The target is a CHRD domain-containing protein from Cytophagales.

Target sequence: MKQLMGFLILAGLAISCQKNEIVTSELTGNQTTYALQQSSQYSVSGTVVFNERKDGKINAVIKLEGLHEDLKLPVHLHLGNIGTTGADVALLLNPVDGITGKSETNFNQLADESAIDYKRLINLEACVKIHLGDTGADRDVVLAAGNIGSSVSVSTPGGRVGIAVCKSE

Starting binder sequence: QYIFPYQALAEKGASKKAVEQYKRILKKYRRLKKLNKKKPSPNYEDEIRLLENTFKYYYLKYFEGQ

The two are predicted to dock like this:
């Protein structure tokens, strides 16, 4: 009976079928995906995925492509859409690791300590911007950006969950 | 690290409300750091990182002009 080797392989396959196990097991299943579009001469783009956690927090996962630098890229959650000049920074999410292109943040408050949950976030007039740096000229370089929540505009039907958003629930 | 004394915030013209918020989050940060050192927790680590981002927000807003 060659079951030990076979059982170990099957156990390994079961584990690999749980892609992001920590995120999946702690999630309600409500999820929304927003595009982060190239916003500079640098070919950087990606997604931000908001998941509702069972503990009431929001899980935000950013994945960028086209970046292979040993940098920490600031991530701003702004009130208002991308085109809003002087938009308030509602929260600084965890920076993107320039080598992996990834960032993960868990939160239930904005920077002013006001409460936020998944349902409020996906209805918030906001955007996400990935900056090249925190200070100087690099602060003014937005590598990638995307409207989220109600800023994902539709002029008629489709609403804030409309056209470009991956549904969750 | 972007942590600074709350008095510097007042000197930059922050409202009394903003200064009191900063004092509260600074106290919470120190408590969470102590708790996480004693008994590490992913929840404490998440909260600590979020507060560190919040300190950076206050620094950039009042010392860098946003």
């Amino acid at each position: 009976m060659k079951q030990l080797m076979g059982f170990l392989i099957l156990a390994g396959l079961a584990i690999s079928c749980q892609k992001n196990e920590i995120v999946t097991s702690e999630l309600t299943g409500n999820q929304t995906t927003y595009a982060l579009q190239q916003s500079s001469q640098y070919s950087v783009s990606g997604t931000v995925v908001f998941n509702e956690r069972k503990d009431g927090k929001i899980n935000a996962v950013i994945k960028l492509e086209g970046l292979h630098e040993d940098l920490k890229l600031p991530v701003h959650l702004h009130l208002g859409n991308i085109g809003t000049t002087g938009a308030d920074v509602a929260l600084l999410l965890n920076p993107v690791d320039g080598i992996t292109g990834k960032s993960e943040t868990n939160f239930n408050q904005l920077a002013d300590e006001s409460a936020i949950d998944y349902k409020r976030l996906i209805n918030l007039e906001a955007c996400v911007k990935i900056h090249l740096g925190d200070t100087g000229a690099d602060r003014d370089v937005v590598l990638a950006a995307g409207n989220i929540g109600s800023s994902v505009s539709v002029s008629t039907p489709g609403g804030r969950v409309g056209i470009a958003v991956c549904k969750s629930e | 690290q972007y942590i600074f004394p709350y008095q510097a915030l007042a000197e930059k013209g922050a409202s009394k409300k903003a200064v009191e918020q900063y004092k509260r989050i600074l106290k919470k940060y120190r408590r969470l750091k102590k708790l996480n050192k004693k008994k590490p927790s992913p929840n404490y680590e998440d909260e600590i990182r979020l507060l560190e981002n919040t300190f950076k927000y206050y620094y950039l807003k009042y010392f860098e002009g946003q």

All structures and binding outcomes here are predictions drawn from a modelled interface, not measurements.

The first variant carries T54L, in helix 3 of the binder, where threonine rests against target A111. Predicted binding is much stronger than for the starting design. Leucine keeps the same partner, while binder Q21 gains a contact with target E113 and binder D46 loses its packing against target N106. A larger, fully nonpolar side chain probably covers the alanine's methyl group better. This variant becomes the parent, the design on which further edits are made.

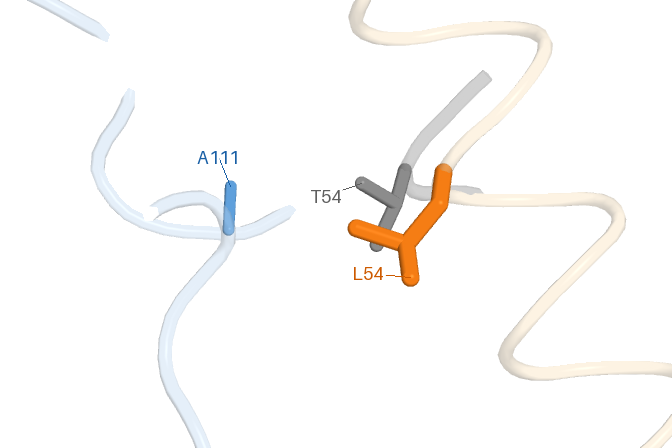
T54L beside target A111, with the old side chain in gray, the new one in orange and the target in blue. Only one of the repeated predictions is pictured each time, with dashes for its possible hydrogen bonds; the text counts only contacts that most of the models share.

The next variant combines N53D and E64D. In helix 3, binder N53 lies against target L92 and hydrogen-bonds to its backbone and to target N94. Binder E64, in the C-terminal loop, touches target T135 and makes a backbone hydrogen bond to target R139. The pair scores far below the parent and is dropped. The binder can no longer be placed reliably. Aspartate at 53 lacks the amide's hydrogen-bond donor, a plausible cause, but the two edits cannot be separated.

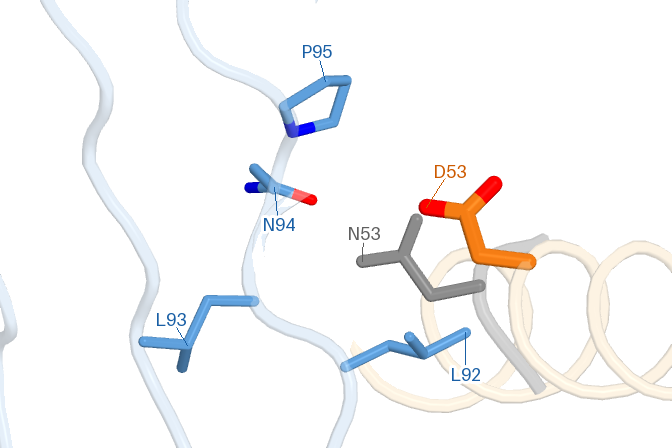
N53D with target L92, L93, N94 and P95.

In helix 2, R24M replaces an arginine that forms a salt bridge with target E113. Predicted binding is much weaker, so the parent stays. Methionine finds no lasting partner, the binder shifts, and its Q21 loses a hydrogen bond to the backbone of target A111. Losing the charge pair with nothing gained in return may be the cost, though this does not show that arginine is required.

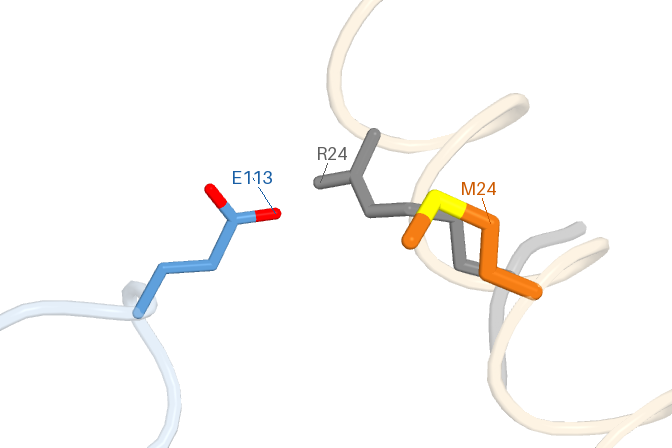
R24M near target E113.

Y57H changes a helix 3 tyrosine that lies across target V89, L92 and A111. By the model, this variant is far less likely to bind, and it is set aside. No dependable bound arrangement emerges. Histidine is smaller and more polar, and probably a poor match for this nonpolar patch.

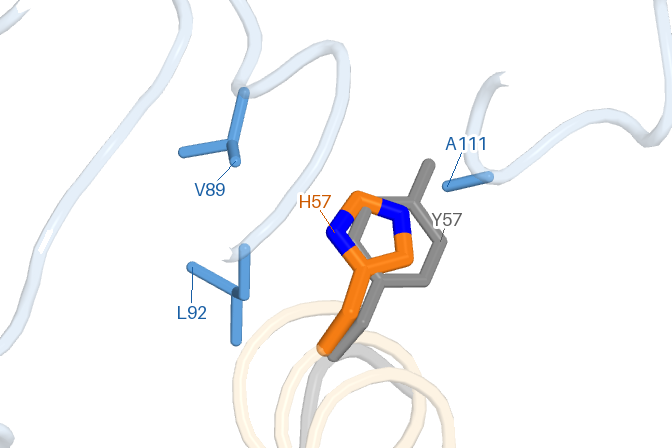
Y57H laid onto the parent's pose, with target V89, L92 and A111.

Y57V puts a small, branched hydrocarbon in place of the same tyrosine. The modelled interaction gets much weaker, and tyrosine stays. Valine reaches only target L92; elsewhere, binder D46 regains packing against target N106 and binder Q21 leaves target E113. Nonpolar character alone seems insufficient when the side chain is too short to span the patch.

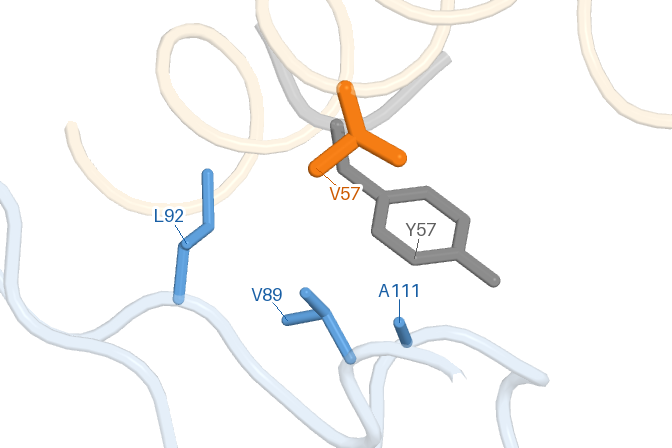
Y57V with target V89, L92 and A111.

Further along helix 3, L60Y replaces a leucine that touches target D134. The variant scores below the parent and is not kept. Tyrosine contacts target L92 and D134, hydrogen-bonding to both the side chain and backbone of the latter. However, binder E64 loses target T135 and R139, and binder D46 loses its hydrogen bond to target N106. Making room for the ring appears to cost more than the new bonds return.

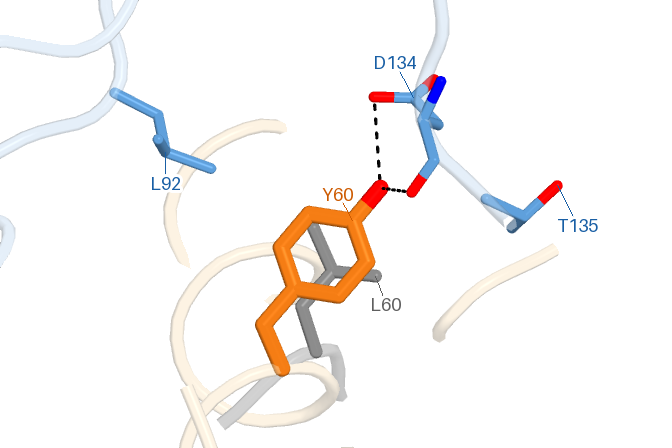
L60Y with target L92, D134 and T135.

L50N, also in helix 3, exchanges a leucine resting against target F107 for a small amide. Predicted binding is stronger, and the edit joins T54L in the parent. Asparagine hydrogen-bonds to the backbone of target N106, although binder N53 gives up its bond to the backbone of target L92. An accessible backbone group offers a polar partner that leucine cannot use, which may explain the gain.

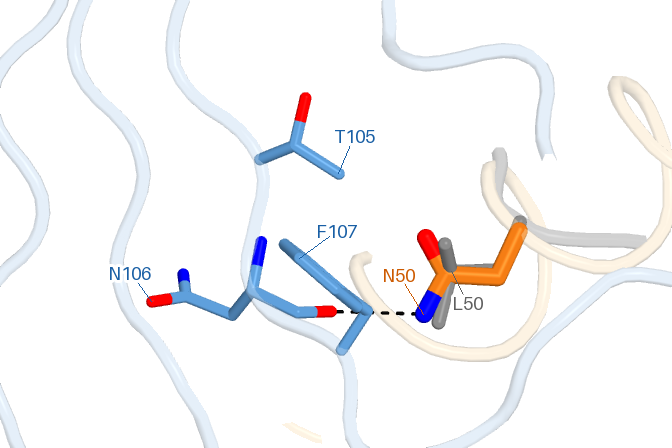
L50N with target T105, N106 and F107.

Y58H alters a helix 3 tyrosine that only grazes target A111. Predicted binding is essentially unchanged, and the parent is retained. Histidine makes no consistent target contact. Unlike its neighbour at 57, this position seems too peripheral for the swap to matter.

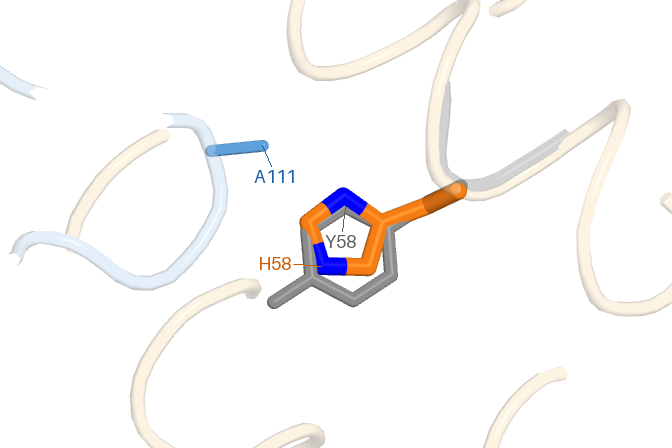
Y58H near target A111.

N53I removes the helix 3 asparagine that now sits against target L92 and hydrogen-bonds to target N94. The edit is expected to hurt greatly and is discarded. The model cannot settle on a placement for the binder. Isoleucine has no polar group to offer, and together with the variant containing N53D, this suggests that the site prefers a neutral, hydrogen-bonding amide.

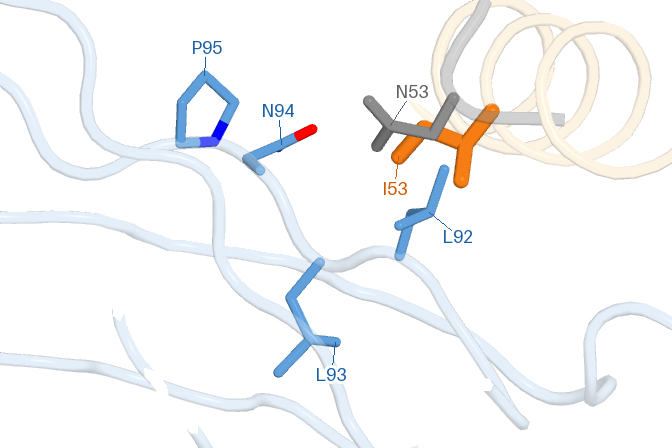
N53I with target L92, L93, N94 and P95.

D46P and E47F come together, early in helix 3. Binder D46 touches and hydrogen-bonds to target N106, while binder E47 just brushes target K57. Predicted binding is far weaker, and neither edit is kept. There is no trustworthy pose from which to read contacts. Proline could distort the helix as well as remove the hydrogen bond, and phenylalanine removes a negative charge near a lysine, so either or both may be responsible.

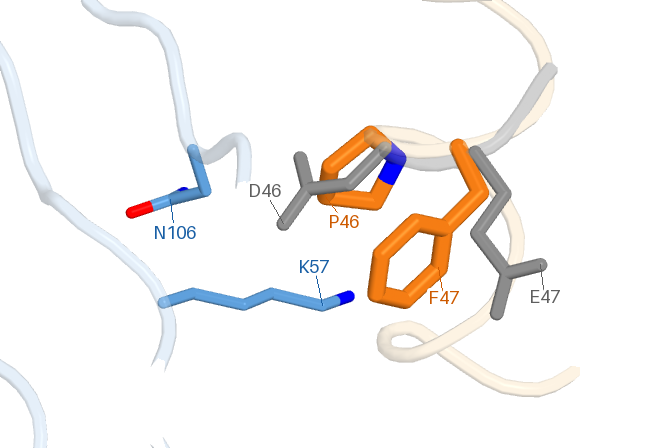
D46P and E47F laid onto the parent's pose, with target K57 and N106.

Another variant pairs R24T in helix 2 with Q66M at the binder's C-terminus. The arginine forms the salt bridge with target E113, and the glutamine lies against target R139. The modelled interaction gets stronger, and both edits enter the parent. The binder shifts, T24 has no stable partner, and M66 settles against target V89. Since R24M also lost the salt bridge and fared poorly, the new nonpolar contact is a tempting explanation, but neither edit is tested alone.

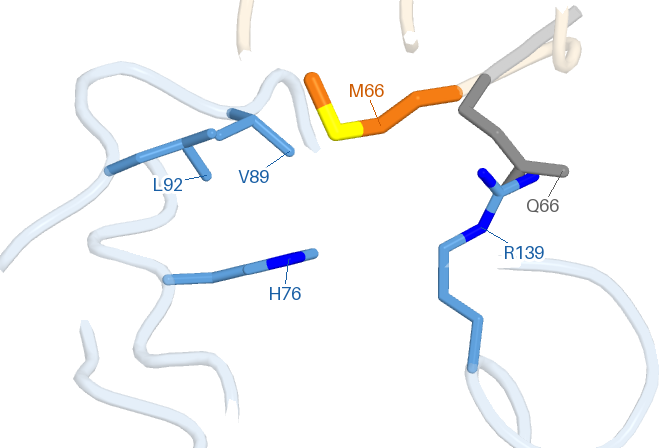
Q66M with target H76, V89, L92 and R139.

L60Y now returns on this new parent, where the leucine still contacts target D134. Predicted binding is weaker, and leucine remains. Tyrosine makes the same contacts with target L92 and D134 as before, and the binder moves. Binder E64 gains a salt bridge with target R139 but leaves target T135, binder Y2 loses a hydrogen bond to target D134, and binder D46 loses packing against target N106. Again, local gains seem to be outweighed by disruption elsewhere.

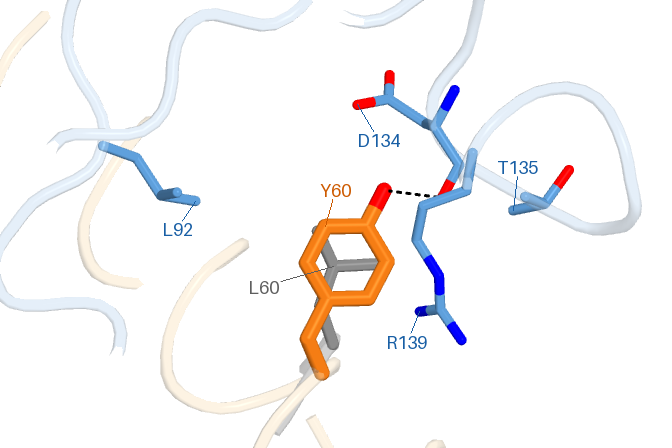
L60Y with target L92, D134, T135 and R139.

N50L restores the starting residue in helix 3, replacing the asparagine bonded to the backbone of target N106. This variant scores below the parent, so asparagine stays. In a shifted pose, leucine meets target Q109, binder E47 forms a salt bridge with target K57, and binder G65 makes a backbone hydrogen bond to target R139. The preference for asparagine now holds in two backgrounds, supporting the idea that its hydrogen bond matters.

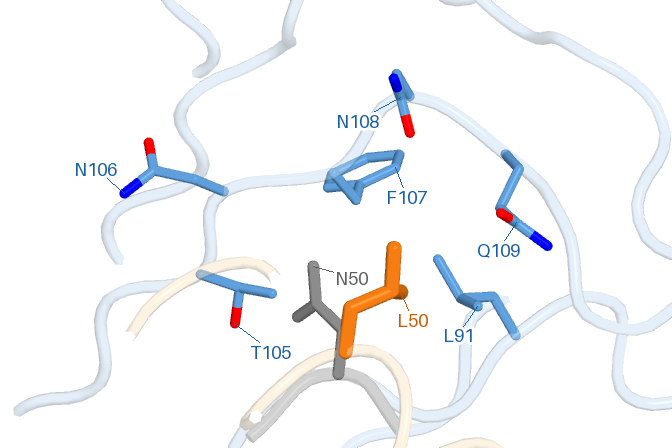
N50L with target L91 and the stretch from T105 to Q109.

R49L changes a helix 3 arginine at the fringe of target N94. The variant scores about level with the parent and is not adopted. Leucine has the same marginal contact, so the charge here probably contributes little to the interface.

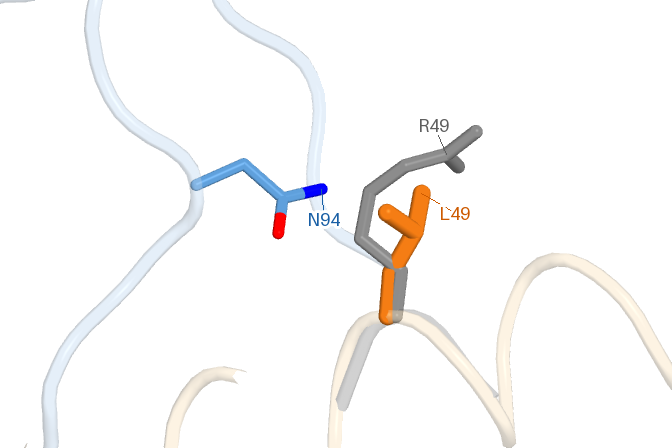
R49L near target N94.

At the binder's C-terminus, M66P replaces the methionine lying against target V89. The edit is expected to hurt, and methionine is kept. Proline has no persistent contact and the pose changes: binder D46 and L60 lose packing against target N106 and D134 respectively, and binder E64 loses its backbone bond to target R139. A short, rigid residue likely cannot reach the valine as flexible methionine does.

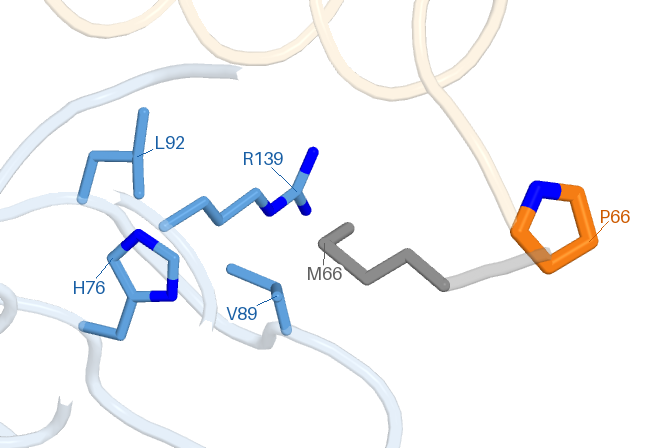
M66P with target H76, V89, L92 and R139.

Y57L revisits the helix 3 tyrosine covering target V89, L92 and A111. Predicted binding is about the same, and the parent keeps tyrosine. Leucine contacts both target V89 and L92, whereas valine reached only L92. Although the parent has changed between these tests, the series suggests that nonpolar reach to both residues matters more than an aromatic ring or a hydroxyl.

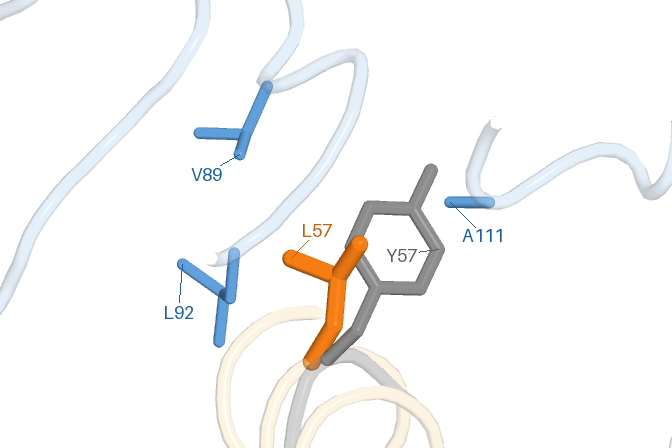
Y57L with target V89, L92 and A111.

Q21R and M66K each introduce a positive charge. Binder Q21, in helix 2, touches target E113, and the terminal M66 touches target V89. By the model, the variant is less likely to bind, and it is dropped. R21 adds a salt bridge with target E113, but K66 holds on to nothing. The binder shifts, its L60 leaves target D134, and its E64 loses the backbone bond to target R139. The resemblance to M66P points toward position 66, without isolating it.

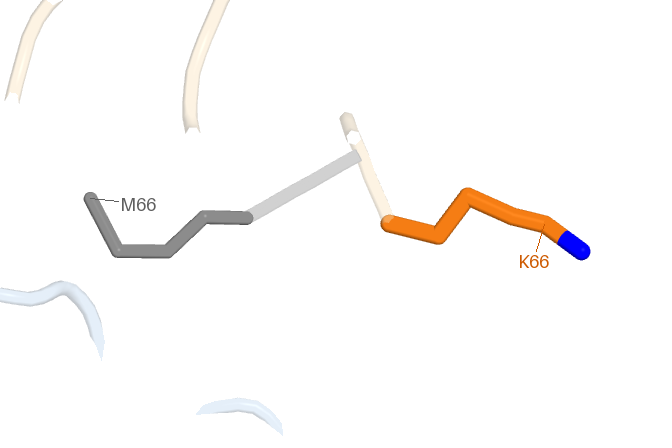
M66K with the parent laid onto the new pose and no target residue close enough to draw.

E64H edits the binder loop residue that touches target T135 and makes a backbone hydrogen bond to target R139. The modelled interaction is about as strong as before, and the parent stands. Histidine preserves both contacts. A bond made through the backbone needs no particular side chain, which may explain the tolerance.

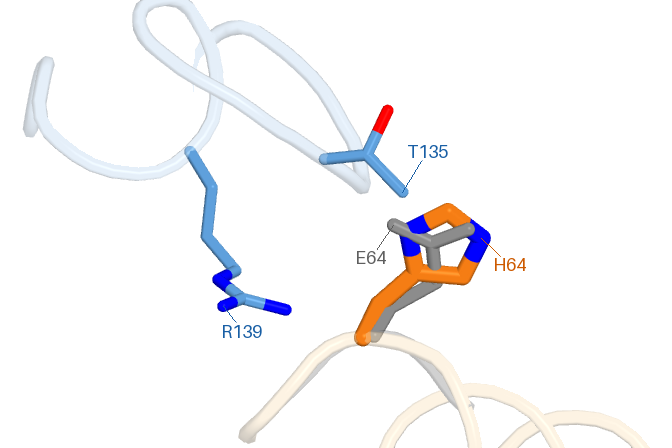
E64H with target T135 and R139.

L60F and G65I add bulk at two sites: the helix 3 leucine against target D134, and a loop glycine that skims target R139. Predicted binding is weaker, and neither edit is carried forward. Phenylalanine contacts target D134, T135 and R139, while isoleucine finds no regular partner. Binder E64 loses target T135 and R139, and binder D46 loses packing against target N106. The ring may displace the loop, echoing L60Y, though losing glycine's flexibility could also contribute.

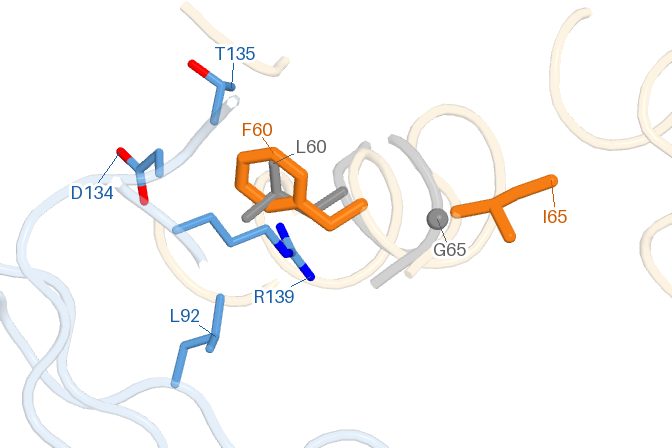
L60F and G65I with target L92, D134, T135 and R139.

The best design overall carries R24T, L50N, T54L and Q66M. Its predicted binding is much stronger than that of the starting design, and its interface is modelled with confidence.

Final binder sequence: QYIFPYQALAEKGASKKAVEQYKTILKKYRRLKKLNKKKPSPNYEDEIRNLENLFKYYYLKYFEGM

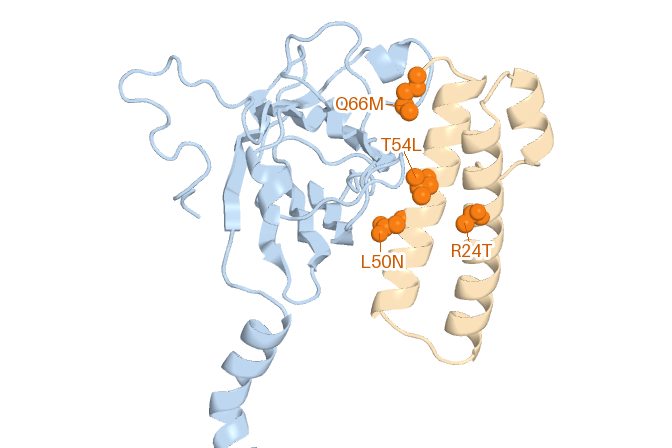
The final complex, with the target in pale blue, the binder in pale orange and the side chains changed from the start as orange spheres.

For this target, the predictions favor a binder whose helix 3 combines nonpolar cover with well-placed amides. Target V89, L92 and A111 call for hydrophobic side chains with enough reach: leucine at binder 54, tyrosine or leucine at 57, and probably methionine at 66 in the tail. The favored polar residues are asparagine at binder 50 for the backbone of target N106, and asparagine at 53 for target N94. At binder 60, leucine is preferred beside target D134.

The best model also retains binder D46 bonded to target N106, binder Q21 against target E113, and binder Y2 and K56 engaging target D134 through a hydrogen bond and a salt bridge respectively, though no variant tests these positions alone. Binder 64 can hold target T135 and R139 with either glutamate or histidine, and the peripheral positions 49 and 58 tolerate the edits tried.

The predictions disfavor valine or histidine at binder 57, loss of the amide at 50 or 53, methionine at 24 and proline at 66. They also count against tyrosine at 60 and, less certainly because the edits came in pairs, phenylalanine at 60, lysine at 66, and D46P with E47F. An added hydrogen bond or salt bridge is best judged by what happens across the whole modelled interface, since several variants gain one and still score below their parent.